The target was a putative pterin-4-alpha-carbinolamine dehydratase from Azoarcus sp. Its binding site combined an exposed strand edge, a neighbouring helix and nearby loops.

Target sequence: MLNELSTRKCTPCQGGMPALDRSEAERYLSQAPGWSLADNGSRIERHYSFRDYRSALRFVVDLSQLAEDEGHHPDISFGWGHATVSWQTKKIKGLHENDFIMAAKTDQIAGDGNGSA

Starting 73-residue minibinder: MEELEFDYEGIASAILEELKKNGSFRLTLYSNDDDGDYLTLEVEFDEDEFNEEDLEELKEAFIMILRWFFRRD

Backbone model:
């Protein structure tokens, strides 16, 4: 059940579409534990912990490659032993189903045993 | 336009120099496939936490990521 989103592919988002409202976003969030709403509900964000710099860097590289493959890109901040990832559909300045699909895939790249925040 | 696509290593080295000087660096790369979509990478550096191998791996990662965004040649 929690991996259902991670098996889906991103779909093109048409400009001018309304962003998900808070109720809709929270429904998706129930399927993406560890992610929280940010920026007045216009984006989602999660912190990850790693044992060292190399582990964090590998996560960032793998996530960047996934983002390029899916055509949907995140904001990433990282350093020794940590990374923070934020998703938003910039075209609509808000949340779209793709953001939650990517959040689920992000969690898979980080792995179940990463000891996230 | 080989000169424009050329020196990913040089760009990555310059980023590392700015990172060492300032303690952090932010890189924003815009996607051509989706208007307004972009990747933002912000890296934090602490000389006491990083060793020389970490810096080389970071340099290699920037080269790889830059190549992905400019591979349209």

The binder's second strand paired through its backbone with target P74, I76 and F78, while its second helix lay along the target helix from Y53 to Q65. Binder loops reached target H73, K90 and W80.

Each round altered the parent sequence, meaning the best design so far, and substitutions always refer to the binder. All structures, and all gains, losses and ties in binding, were computed rather than measured.

## Round 1

With D37→F + E42→K + W68→Y, the binder was predicted to fall far below the parent sequence. Loop residue D37 had hydrogen-bonded to target H73, strand residue E42 had paired with target I76 and F78, and helix residue W68 had covered target V61, S64 and Q65. The variant could not be placed reliably. Phenylalanine cannot make aspartate's hydrogen bonds, which may have contributed.

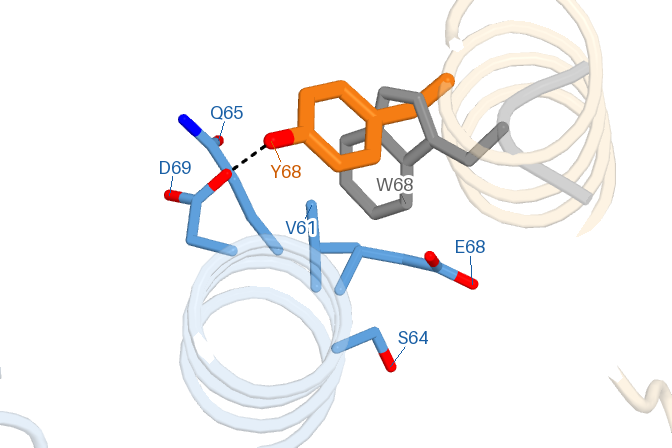
W68→Y near target V61, S64 and Q65, with the old side chain gray, the new one orange and target residues blue. These views use one predicted model apiece and draw its polar contacts as dashes; the text goes by what most predictions agree on, which may be fewer bonds.

## Round 2

L39→M + E57→L produced predicted binding equivalent to the parent's. On the strand, methionine kept leucine's contacts with target H73 and P74 and also reached S64. On the helix, leucine lay against target R54 as glutamate had, and binder E53 gained a salt bridge to that arginine. The added contacts brought no net benefit, and the parent stayed.

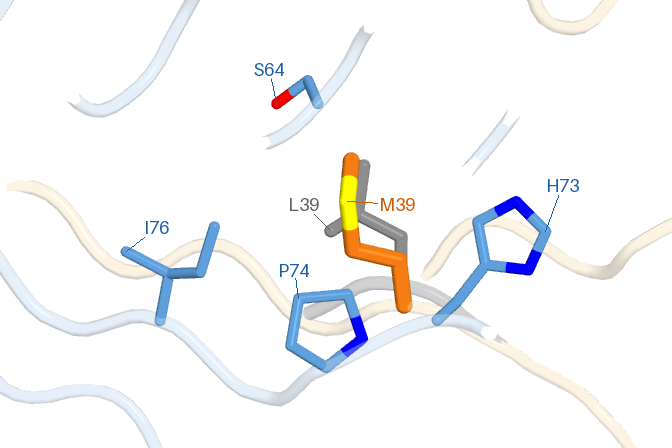
L39→M with target S64, H73, P74 and I76.

## Round 3

The predicted outlook for E42→T + F70→R was neutral. Threonine preserved the pairing with target I76 and F78, which depended on backbone atoms, and still touched S77. Helix position 70 had no lasting target contact with either side chain. Binder R72 gained a salt bridge to target E68, but the starting sequence remained the parent.

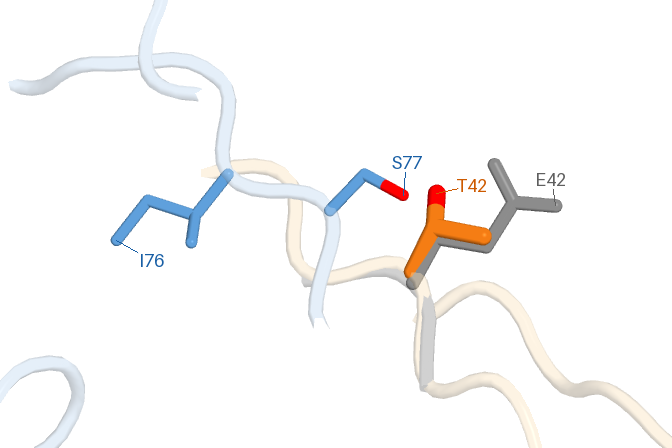
E42→T beside target I76 and S77.

## Round 4

With N32→K + W68→I + F69→Y, the binder was predicted to outperform the parent. F69 had only rested against target H73. Tyrosine hydrogen-bonded to H73 and the backbone of target S64, and also touched E68, so its hydroxyl plausibly anchored the helix end.

Binder I68 sat against target Q65 and E68, while binder M64 and I65 took over tryptophan's contact with V61. Loop residue K32 grazed target E68, which asparagine had not, and binder D54 gained a hydrogen bond to target W80. No substitution could be credited alone, and all three were carried forward.

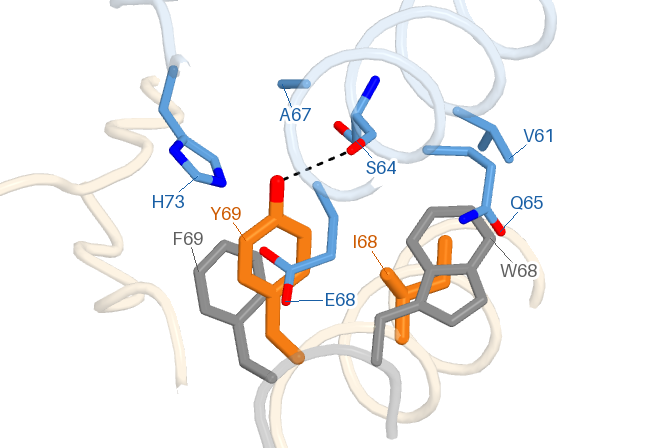
F69→Y and W68→I with target V61, S64, Q65, E68 and H73.

## Round 5

V43→Y + I68→S + Y69→T produced far weaker predicted binding than the parent sequence. Strand residue V43 had touched target F78, and binder I68 and Y69 had covered the region around target S64, Q65 and E68. No dependable complex emerged. The short polar replacements probably left that surface uncovered, and tyrosine may have crowded the strand.

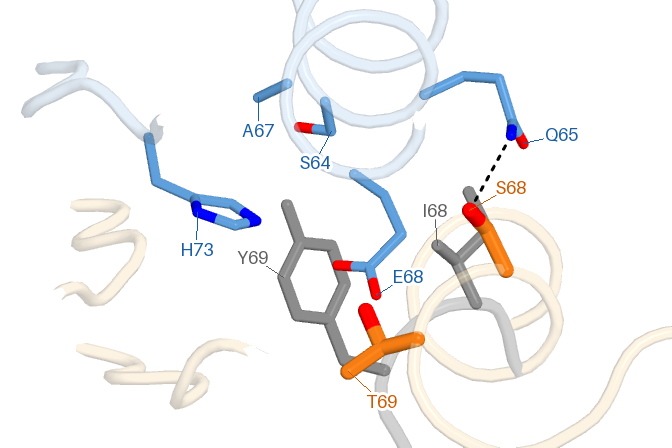
Y69→T and I68→S near target S64, Q65, E68 and H73.

## Round 6

For L41→N + D54→E, the predicted outlook was strongly negative, with no well-defined binding position. Strand residue L41 had nestled against target I76 and F78, a nonpolar setting ill suited to asparagine's amide. Helix residue D54 had touched target Y53 and hydrogen-bonded to W80, a geometry that the longer glutamate might not reproduce.

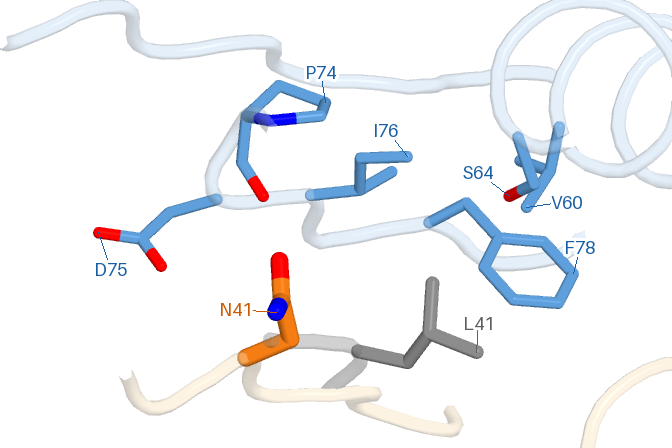
L41→N with target V60, I76 and F78.

## Round 7

The binder carrying D37→R + L58→V was predicted to do much worse than its parent and could not be docked with confidence. Arginine replaced the short acid at target H72 and H73 with a long cation near target K90. Valine shortened a helix side chain that had spanned target Y53, L57 and F78. Either could have undermined the interface.

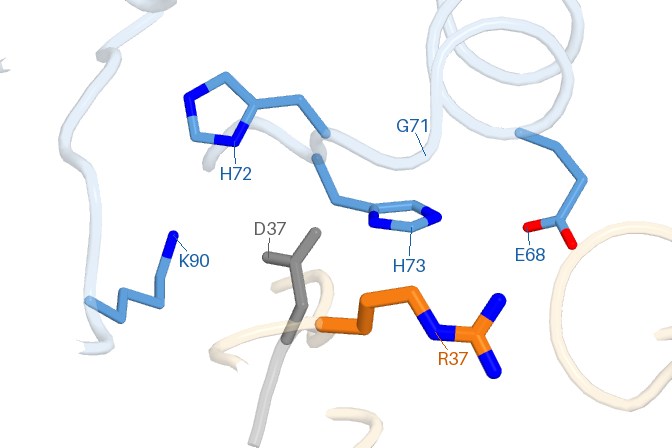
D37→R near target H72, H73 and K90.

## Round 8

E42→T + E57→A left predicted binding about level with the parent, which was retained. Threonine again maintained strand pairing. Alanine gave up glutamate's salt bridge to target R54 and only brushed target L57, suggesting that this charge pair contributed little overall.

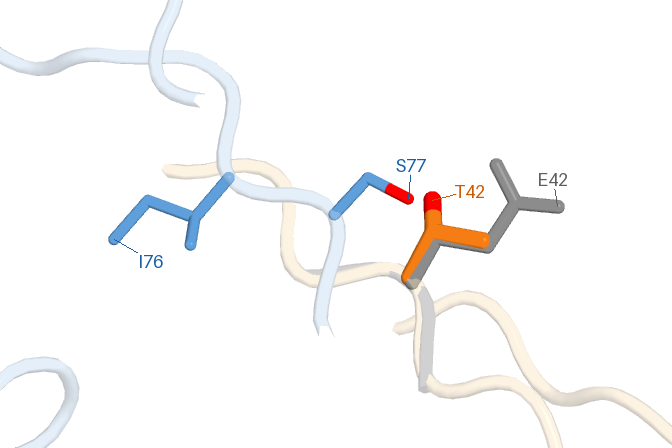
E42→T alongside target I76 and S77.

## Round 9

The computed outlook for E44→R + E57→L + A61→R was much poorer. Strand residue R44 kept the backbone pairing with target F78, and binder L57 touched target R54 and L57 without glutamate's salt bridge. Helix residue A61 had lightly met target L57 and V61; arginine pressed a bulky, charged side chain against them. That may have displaced the helix, since binder D54 lost its hydrogen bond to target W80 and binder M64 left V61.

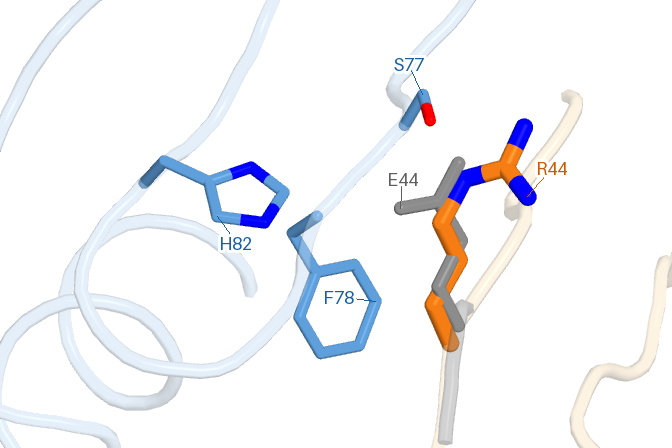
E44→R with target S77, F78 and H82.

## Round 10

With L41→M + I68→R, the binder was predicted to trail the parent by a wide margin. Methionine kept target F78 but exchanged I76 for V60. Arginine left target Q65 and formed a salt bridge with D69, while binder R72 paired with target E68. Meanwhile, binder M64 and I65 lost target V61, and the D54 hydrogen bond to target W80 disappeared. The new charge pairs apparently could not offset a poorer fit.

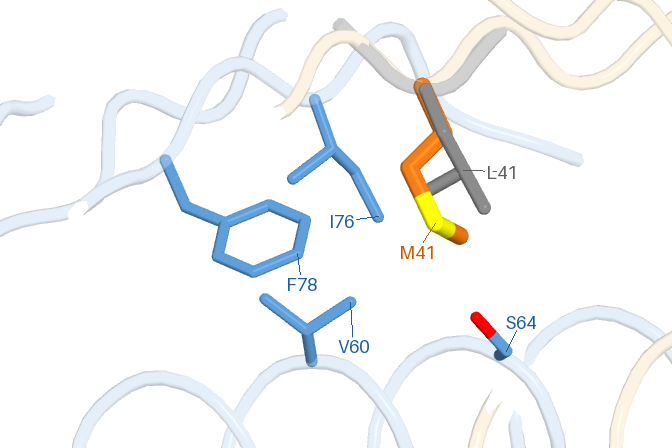
L41→M among target V60, S64, I76 and F78.

## Round 11

F50→Y + D54→M + I65→Q gave far looser predicted binding, and the binder's placement became uncertain. Loop residue F50 and helix residue D54 had both met target Y53 and W80, while I65 had touched target V61 and S64. The substitutions removed a hydrogen-bonding carboxylate and added polar groups at two hydrophobic contacts, all plausible costs.

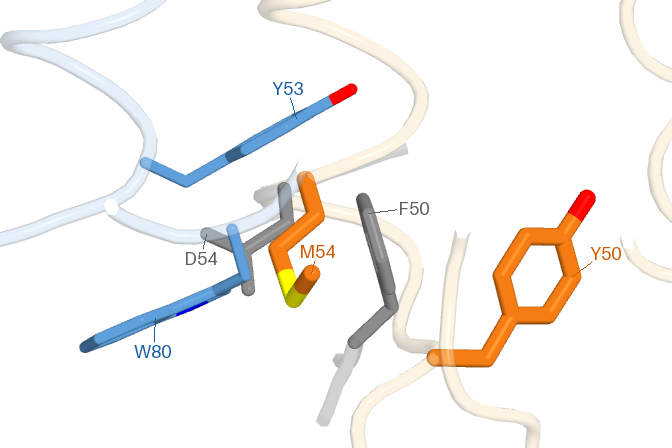
D54→M and F50→Y near target Y53 and W80, with the variant laid onto the earlier design's pose.

## Round 12

The predicted outlook for K32→Y + I68→E was sharply negative. Tyrosine lost lysine's light contact with target E68. The new glutamate left target Q65 and only grazed target E68, and binder Y69 lost its hydrogen bond to the target S64 backbone. Removing a positive charge and adding a negative one beside this acidic patch probably caused repulsion.

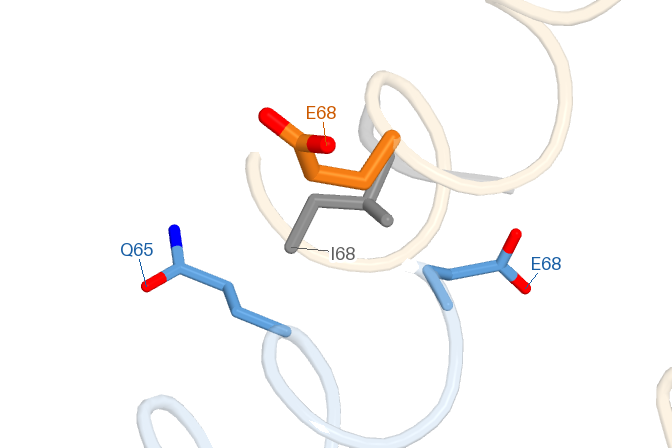
I68→E beside target Q65 and E68.

## Round 13

The V43→L + D54→I binder was predicted to underperform the parent. Leucine kept target F78 and added Y53, while isoleucine touched target Y53 and W80 but could not hydrogen-bond. Binder E49 also lost its backbone hydrogen bond to W80, and binder L58 lost F78. Extra hydrophobic bulk seemed a poor replacement for the polar contacts at W80.

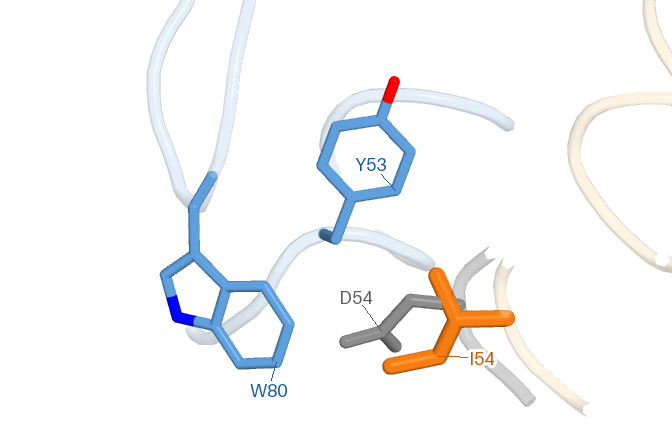
D54→I with target Y53 and W80.

## Round 14

K32→I + D37→V + E49→V weakened predicted binding greatly. All three lay in loops. Isoleucine had no lasting target contact, V37 merely skimmed target G71 and H73 without aspartate's hydrogen bonds, and V49 touched target W80 but lost the backbone hydrogen bond. Binder Y38 and D54 also lost hydrogen bonds to target K90 and W80, respectively, so both ends of the interface probably loosened.

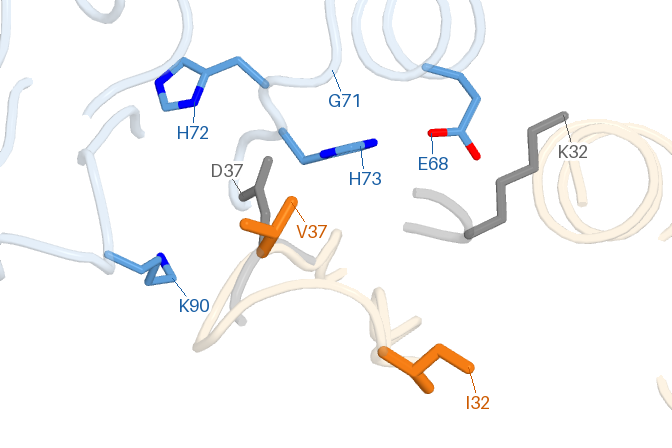
D37→V and K32→I near target E68, G71, H73 and K90.

## Round 15

For G36→R + D37→L + Y38→H, the computed outlook was very unfavourable, and no credible bound arrangement was found. Binder G36 and Y38 had met target K90, with D37 holding H73 between them. Leucine could not supply those hydrogen bonds, and replacing flexible glycine with arginine beside a target lysine may have added strain or repulsion.

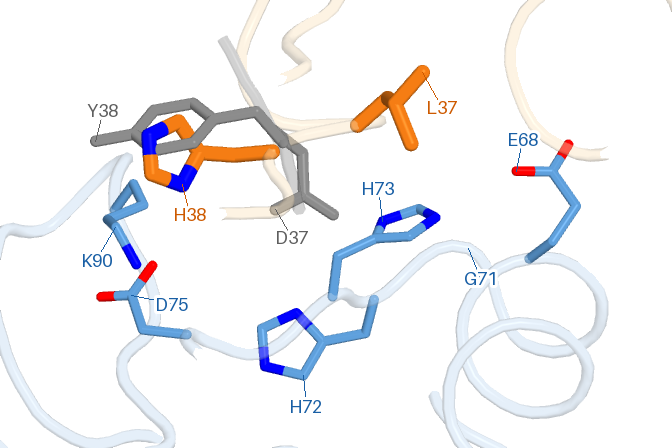
Y38→H and D37→L near target H73, D75 and K90.

## Round 16

With D37→N + E42→L + F50→V, the binder was predicted to fall well short of the parent. Asparagine hydrogen-bonded to the backbones of target H73, Q88 and K90 but lost the bond to the H73 side chain. Leucine preserved strand pairing, whereas valine kept target Y53 and lost W80. Binder D34, Y38 and D54 also lost polar links to target K91, K90 and W80, respectively. The missing charge at 37 or the missing ring at 50 could have been responsible.

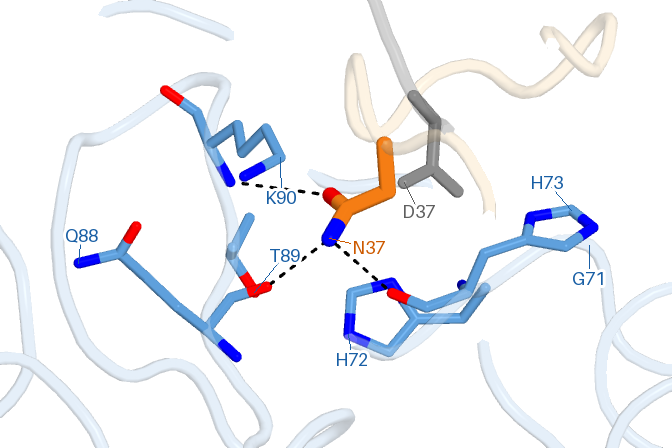
D37→N with target H73, Q88 and K90.

## Round 17

D33→K + E57→L produced tighter predicted binding than the parent sequence. Loop residue D33 had made no lasting contact, whereas lysine hydrogen-bonded to the backbone of target D69, and binder S31 gained a hydrogen bond to target E68. Leucine stayed against target R54 without the salt bridge. Exchanging an acid for a base near the acidic patch was a plausible explanation, although lysine was never tested alone. Both substitutions were carried forward.

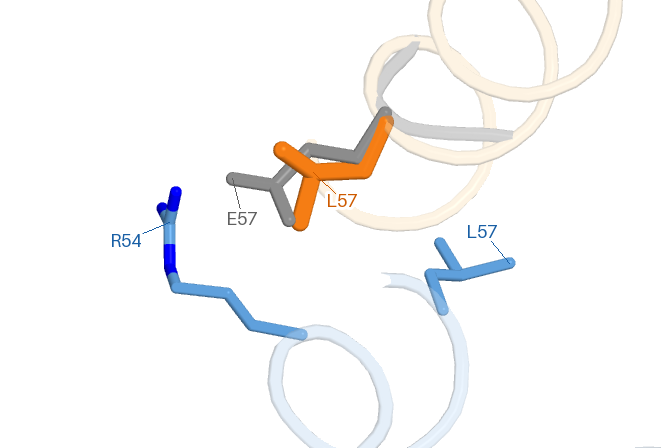
E57→L beside target R54 and L57.

## Round 18

The predicted outlook for E42→F + I68→G + Y69→M was far worse than for the new parent. Phenylalanine retained strand pairing. Glycine, which tends to destabilize helices, lost target Q65 and scarcely reached E68. Methionine touched target E68 and H73 but lacked tyrosine's hydrogen bond to S64. Binder S31, D37 and L41 also lost contacts with target E68, K90 and F78, respectively, suggesting a wider disturbance.

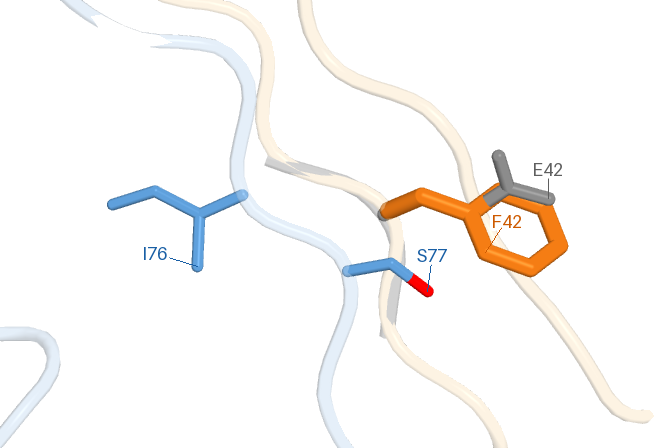
E42→F beside target I76 and S77.

## What the predictions favored

The best design came from round 17 and carried N32→K + D33→K + E57→L + W68→I + F69→Y. It was predicted to bind far better than the start, with a confidently modelled interface.

Final sequence: MEELEFDYEGIASAILEELKKNGSFRLTLYSKKDDGDYLTLEVEFDEDEFNEEDLELLKEAFIMILRIYFRRD

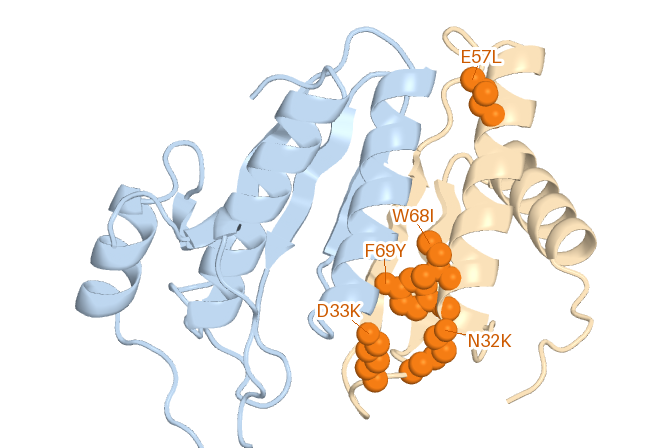
The final complex, with the target pale blue, the binder pale orange and side chains that differ from the start as orange spheres.

Because substitutions came in groups, preferences at single positions remained inferences. The predictions favored backbone pairing of binder 40, 42 and 44 with the target strand, backed by hydrophobic L41, V43 and L58 around target F78. Binder F50 and D54 supplied an aromatic ring and a short hydrogen-bond acceptor at target Y53 and W80, and binder D37 supplied a short acid between target H73 and K90.

Along the target helix, the predictions favored small A61, nonpolar M64, I65 and I68, and tyrosine at 69 in the binder, with lysines at 32 and 33 near target E68 and D69. Binder positions 42, 57 and 70 tolerated some variation. The changes to avoid, by these predictions, were replacing D37 or D54, putting polar or charged groups on the hydrophobic face, and placing an acid at binder 68.